Side-chain recognition between a minibinder and homoarginine-6-hydroxylase

The target is homoarginine-6-hydroxylase 2-ODD-C23.2, an enzyme from Arabidopsis thaliana. The site considered here is made of surface loops and neighboring stretches of helix, where a few aromatic side chains lie among many charged ones. The binder is a helical minibinder of 114 residues. All structures and outcomes described here are computed predictions, unverified by experiment.

Target sequence: MVIYHRKVVFTYVRAKRFYHFLNIEMVTDFKSLLPVIDISPLLAKCDDFDMAEDAGVVEVVGKLDRACRDVGFFYVIGHGISDDLINKVKEMTHQFFELPYEEKLKIKITPTAGYRGYQRIGVNFTSGKQDMHEAIDCYREFKQGKHGDIGKVLEGPNQWPGNPQEYKDLMEKYIKLCTDLSRNILRGISLALGGSPYEFEGKMLRDPFWVMRIIGYPGVNQENVIGCGAHTDYGLLTLINQDDDKTALQVKNVDGDWIPAIPIPGSFICNIGDMLTILSNGVYQSTLHKVINNSPKYRVCVAFFYETNFEAEVEPLDIFKEKHPRKETSQVAKRVVYGQHLINKVLTTFANLVENS

Starting binder sequence: DERVKRLIELAEELLKEAEELIKNGDLEEAIKLAEWLLLEVKYLIFMARMLMEQGDLEAARRLLQLATELINLAQEIVDLALKLNPDSEEAKRLLEEVKKLIDRLEQLLEEIKN

In the starting design, helix 2 of the binder supplies most of the interface. Its L39, K42, Y43 and F46 lie along the target loop from G195 to E201, its W36 rests on target R206 and D207, and its K32 and R49 form salt bridges with target D207 and E53. From helix 1, R6 pairs with target D318, while L10 and E13 meet target K203. From helix 4, R104 reaches target F49 and D50. Each mutant is made from, and compared with, the best design so far, called the incumbent. Substitutions always refer to the binder.

The model estimates that L10A+A30L+L33A+M47E greatly boosts binding. Shortening residue 10 removes its contact with target K203, and binder E13, about a helical turn away, now lies against that lysine. Residues 30 and 33 of helix 2 make no lasting contact with the target before or after. Farther along, E47 replaces an unengaged methionine and brings a negative charge near target E199, which would ordinarily be unfavorable. These contacts do not explain so large a gain, and no single substitution can take the credit. All four are carried forward in the new incumbent.

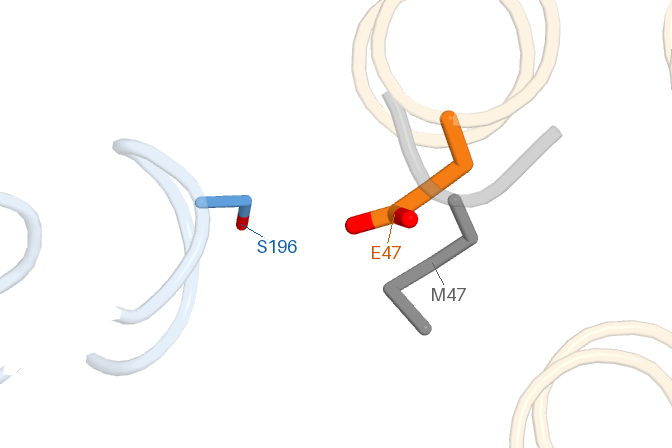
Close-up of M47E near target S196, with the old side chain in gray, the new one in orange and the target in blue. Each close-up shows one of several predicted models, with close polar atoms joined by dashes; the text counts only contacts that most of the models share.

The A10W+L30A+E47L mutant, set against the incumbent, is predicted to be a far weaker binder. The tryptophan covers target G202 and K203, which alanine does not reach, while binder E13 stops resting on K203 and binder D26 loses a salt bridge to target K143. Neither A30 nor L47 engages the target. Added contact area and relief of the like-charge pairing at position 47 might both seem helpful, yet they do not yield a better design in this combination. The incumbent stays.

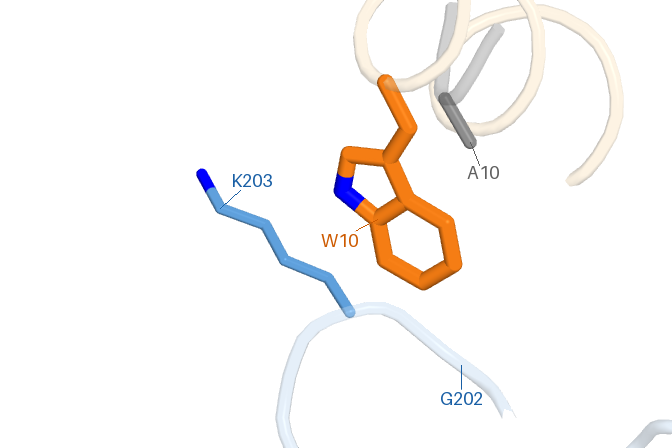
Close-up of A10W with target G202 and K203.

Given I22L+E47Y, predicted binding stays about level. Residue 22 in helix 1 has no stable target partner in either form. Tyrosine at 47 lies against target S196 and forms a hydrogen bond with target E199, turning a like-charge neighbor into a partner. Meanwhile binder R3 leaves target E199 and I319 for E322, and the bridge from binder D26 to target K143 is lost. The gains and losses may cancel, and neither substitution is kept.

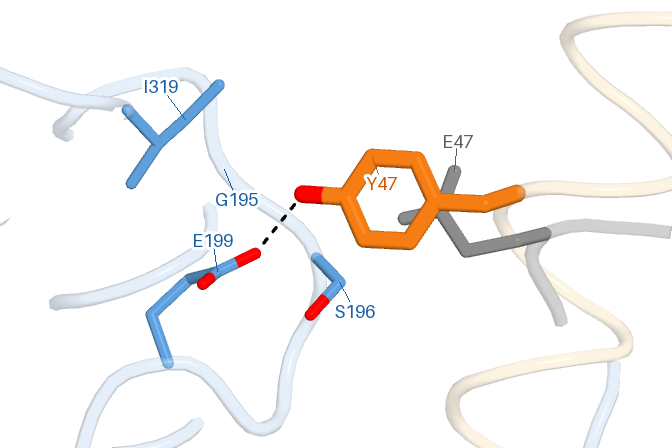
Close-up of E47Y with target G195, S196, E199 and I319.

If A10R+L30A+E47A were made, binding would probably be severely compromised. None of the new side chains holds a contact with the target. Binder R3 again moves to target E322, binder E13 no longer rests on target K203, and binder K32 comes near the like charge of target K146. These shifts do not clearly account for the size of the loss. As in the mutant containing W10, L30 is removed and residue 47 becomes nonpolar, so either change may contribute. The incumbent is unchanged.

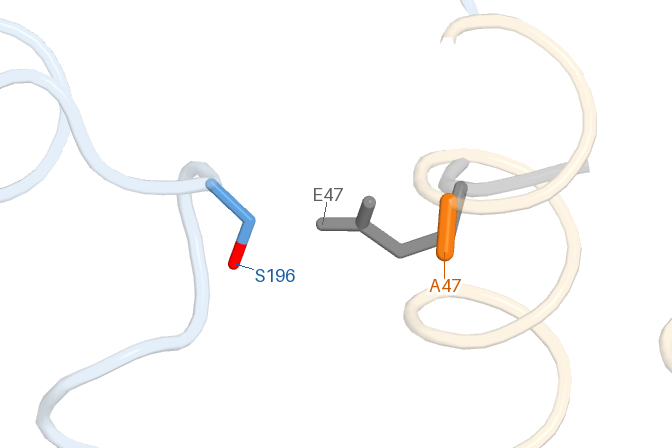
Close-up of E47A with target S196.

The computed effect of R3A+L30A+E47Y on binding is detrimental. Alanine at position 3 of helix 1 gives up the arginine's salt bridge to target E199 and its contact with I319. Y47 again forms a hydrogen bond with target E199, and here touches both S196 and I319. Since E47Y is tolerated alongside I22L, suspicion falls on R3A, L30A or both. Any effect of residue 30 is presumably indirect, because it has no regular partner on the target. This mutant is set aside.

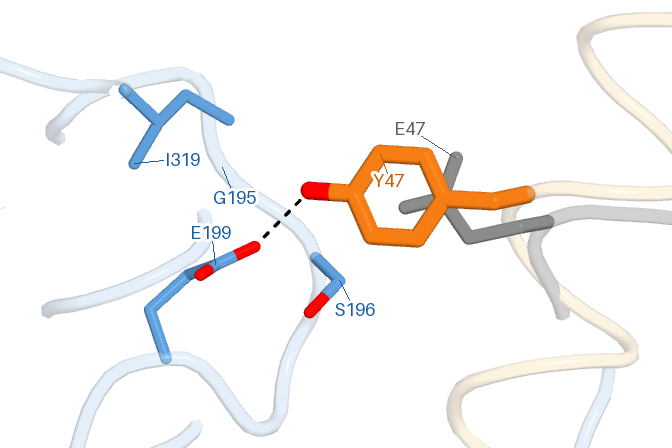
Close-up of E47Y beside target S196, E199 and I319.

The A10L+L30A+E47L mutant is expected to associate with the target far less readily than the incumbent. Leucine at 10 returns to target K203, against which binder E13 no longer packs, and binder R3 loses its salt bridge to target E199. A30 and L47 offer the target nothing in exchange. The mutant resembles the starting design, with the same residues at 10 and 30 and a nonpolar one at 47, which suggests that the retained L33A is not sufficient for the earlier gain. The incumbent stands.

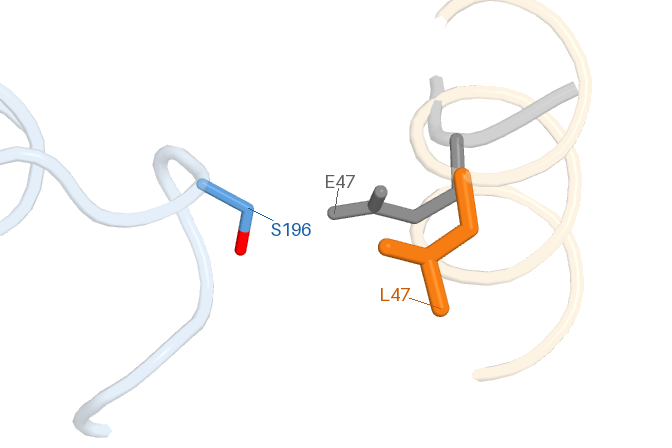
Close-up of E47L with target S196.

The model estimates that Y43N slightly boosts binding. The tyrosine, in helix 2, spreads over target S196, Y198 and E199 and forms a hydrogen bond with E199. The smaller asparagine keeps contact with Y198 and bonds instead to S196. An amide can both donate and accept hydrogen bonds, making it a good partner for serine, and this pairing may be worth a little more than the contacts surrendered. Y43N joins the incumbent.

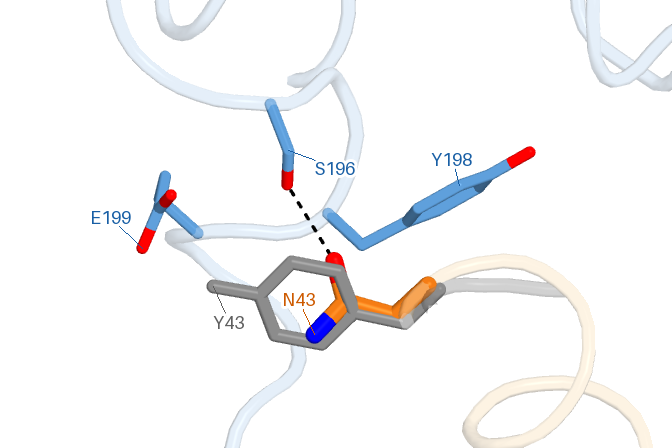
Close-up of Y43N with target S196, Y198 and E199.

Set against this incumbent, A10L+N43Y+E47L is predicted to be a much weaker binder. Residue 43 trades its hydrogen bond with target S196 for the old one with E199, L10 takes the place of binder E13 against target K203, and L47 finds no partner. Binder R6 also loses its packing against target D318 and its salt bridge to E322. Reversing the small gain at 43 seems too little to explain the drop. Because L30 is still present, the result points to L10, L47 or the two together as a liability. None of the substitutions is kept.

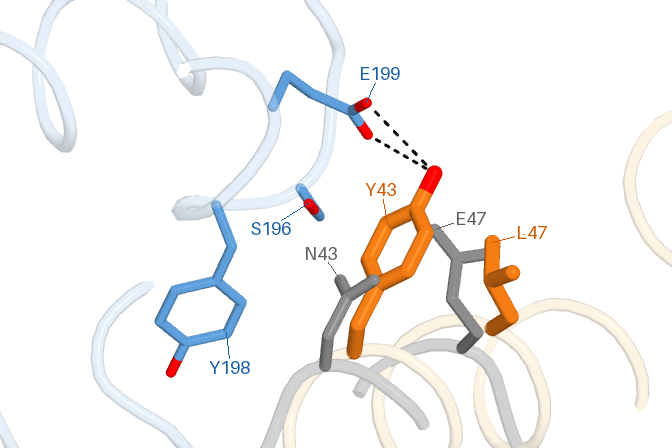
Close-up of N43Y and E47L with target S196, Y198 and E199.

Given I45F+L101A, predicted binding rises. Both positions, one in helix 2 and the other in helix 4, contact target F49 in the incumbent. The new phenylalanine keeps that contact, whereas the alanine only grazes the ring. Binder K100 now reaches target F49 too, and binder K42 gains a hydrogen bond to the backbone of target D47, although it also nears the positive R187. Ring-against-ring packing may suit F49, with the smaller residue 101 making room, but the two effects are not separated. Both substitutions are carried forward.

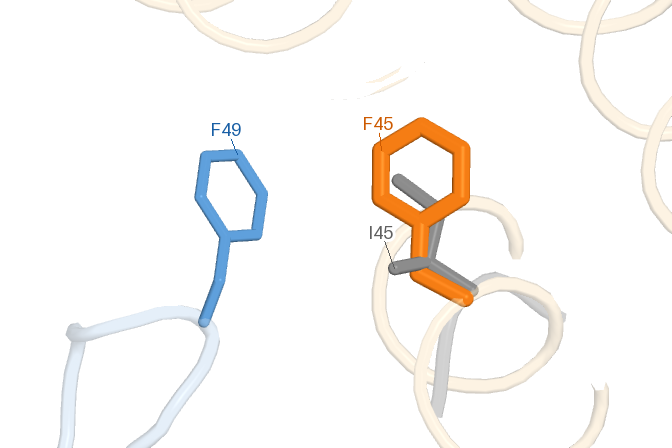
Close-up of I45F with target F49.

If V4L+A10R+N43Y were made, binding would probably be compromised. Residue 4 has no settled target contact as valine or leucine, and R10 only brushes target E201 and G202. Y43 lies against target S196 and Y198 but lacks the asparagine's hydrogen bond. Binder R3 loses its hold on target E199 and I319, and binder R6 its packing against D318. Salt bridges gained elsewhere, including binder E29 to target K143, apparently fail to compensate. The missing bond to S196 is a plausible contributor, and the incumbent remains.

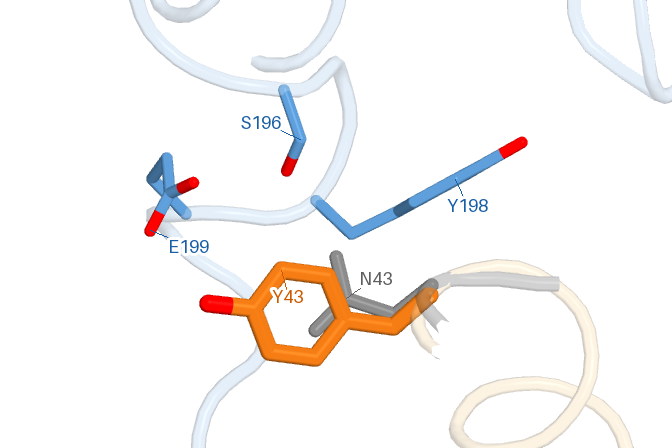
Close-up of N43Y with target S196, Y198 and E199.

The computed effect of A33M on binding is essentially neutral. Neither side chain at this helix 2 position engages the target, and a new salt bridge between binder E29 and target K143 brings no evident benefit. The position appears to tolerate both a small and a longer nonpolar residue. Alanine is retained.

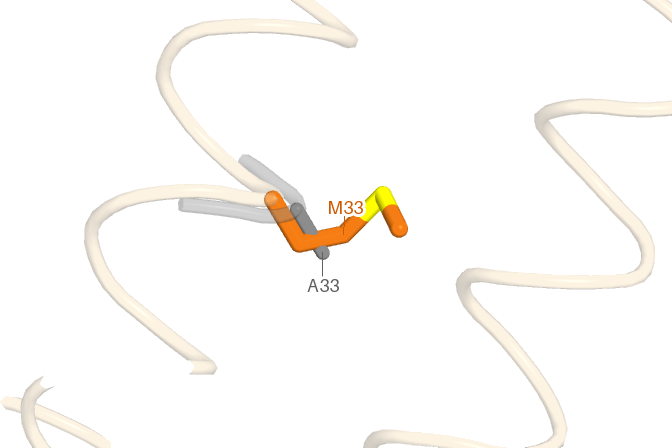
Close-up of A33M, with no target residue near enough to be drawn.

The A10R mutant is expected to associate about as readily as the incumbent. Unlike alanine, the long arginine reaches the backbone of target Y198 and forms a hydrogen bond there. Binder E29 pairs with target K143, while binder E13 loses both its packing and its salt bridge with target K203. The E13 contacts thus seem dispensable, or at least replaceable. The result also suggests that the earlier mutants containing R10 suffer mainly from their other substitutions, although the backgrounds are not all alike. A10 stays in the incumbent.

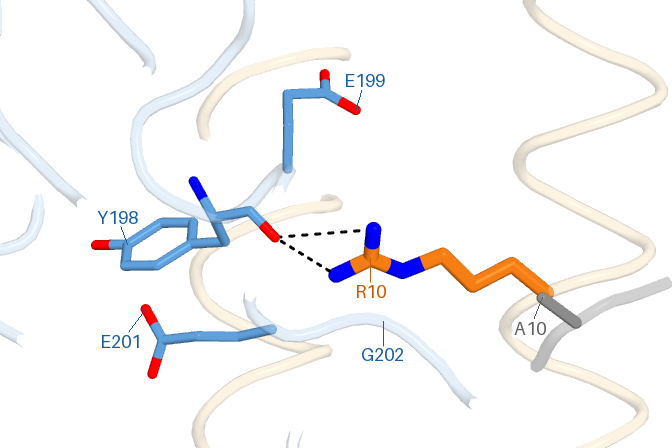
Close-up of A10R with target Y198, E199, E201 and G202.

The model estimates that N43W+K100M+A101Y slightly boosts binding. Tryptophan, whose ring NH is a hydrogen bond donor, preserves the bond to target S196 and extends the packing from Y198 to E199 and G202. In helix 4, M100 makes only glancing contact with target F49, where the lysine lay against it, while Y101 restores the fuller contact that alanine lacks. Either aromatic residue could supply the small gain. All three substitutions enter the incumbent.

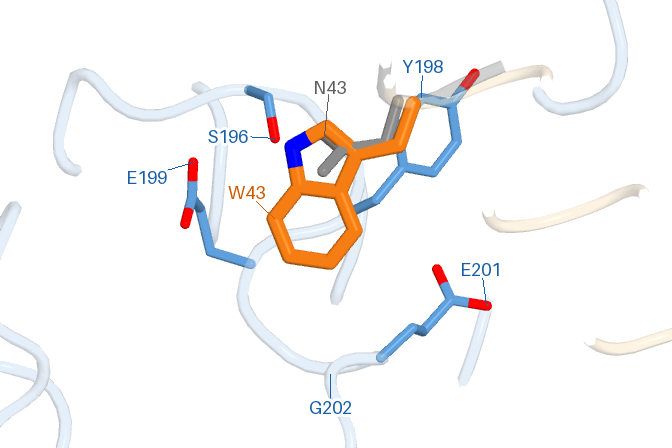
Close-up of N43W with target S196, Y198, E199, E201 and G202.

The W36R mutant, set against the incumbent, is predicted to be a roughly equivalent binder. The tryptophan in helix 2 rests on target R206 and D207. Arginine, which also ends in a flat group, keeps the contact with R206 and forms a salt bridge with D207. Binder K32 pairs with target D207 as well but approaches the positive R140, and helix 1 loses contacts with target K203, I319 and E322. The exchange appears even, and W36 is retained.

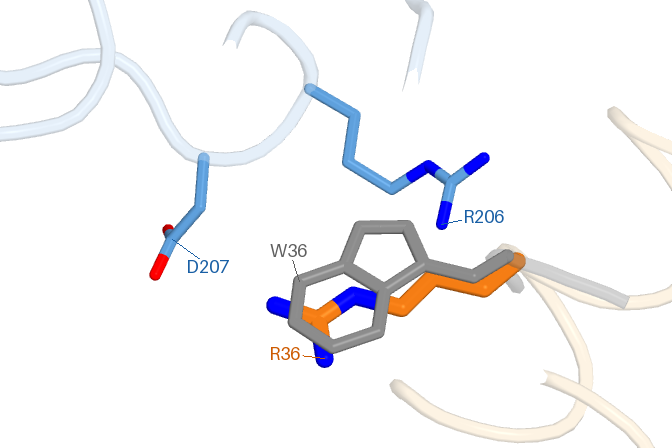
Close-up of W36R with target R206 and D207.

Given W43I, predicted binding drops. Isoleucine still touches target Y198, but its side chain cannot form a hydrogen bond with S196 and does not reach E199 or G202. Binder R3 and R6 lose contacts with the target helix bearing D318, and new contacts from binder L39 and E40 to target R206 do not appear to make up the difference. Hydrophobicity alone seems insufficient at 43, where the favored residues, asparagine and tryptophan, differ greatly in size but share the bond to S196. W43 stays.

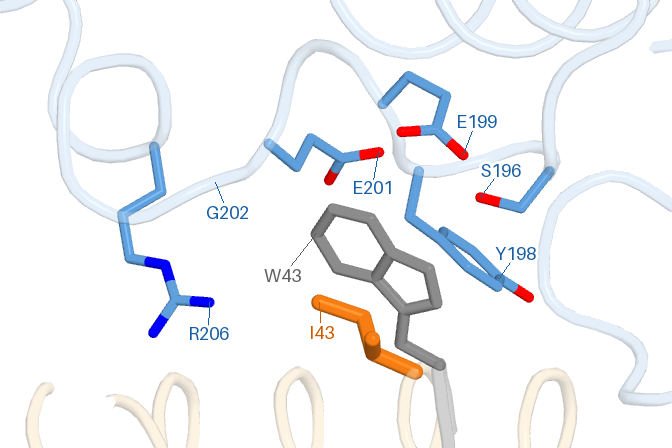
Close-up of W43I with target S196, Y198, E199, E201, G202 and R206.

The best design overall is the incumbent established by N43W+K100M+A101Y. It differs from the starting design by L10A+A30L+L33A+Y43W+I45F+M47E+K100M+L101Y and is predicted to bind far better, with an interface that is modelled with confidence.

Final binder sequence: DERVKRLIEAAEELLKEAEELIKNGDLEELIKAAEWLLLEVKWLFFEARMLMEQGDLEAARRLLQLATELINLAQEIVDLALKLNPDSEEAKRLLEEVKMYIDRLEQLLEEIKN

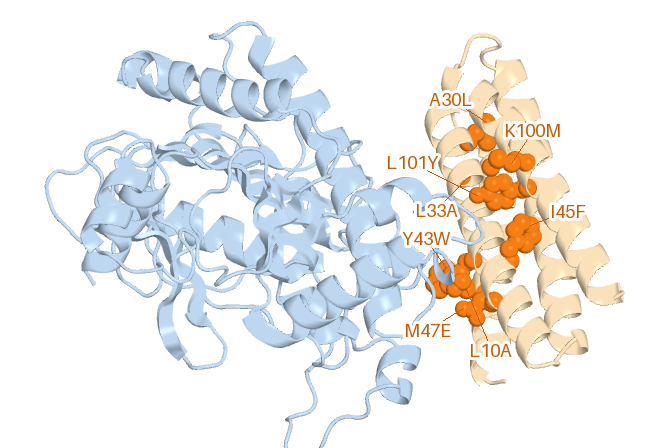
The whole final complex, with the target in pale blue, the binder in pale orange and the side chains that differ from the start as orange spheres.

The predictions favor a binder that lays helix 2 along the target loop from S196 to D207. Binder L39, K42 and F46 cover the region around target P197 and Y198, and position 43 does best with a side chain that both touches Y198 and forms a hydrogen bond with S196, as tryptophan and asparagine do. Position 36 accepts tryptophan or arginine against target R206 and D207. At a second patch, target F49 is surrounded by binder F45, Y101 and R104, although neither aromatic substitution is tested alone. Complementary charges border these patches: binder arginines at 3, 6, 49 and 104 face acidic target residues, and binder E13, E17 and D26 face basic ones.

The predictions disfavor isoleucine at 43 and, more mildly, tyrosine. They also disfavor combinations that put leucine or tryptophan at 10, alanine at 3 or 30, or leucine or alanine at 47, though the blame within those combinations is unresolved. The better-supported choices are arginine at 3, alanine or arginine at 10, leucine at 30, and glutamate or tyrosine at 47. In particular, they give no support to replacing binder E47 with an aliphatic residue merely because it lies near the like charge of target E199.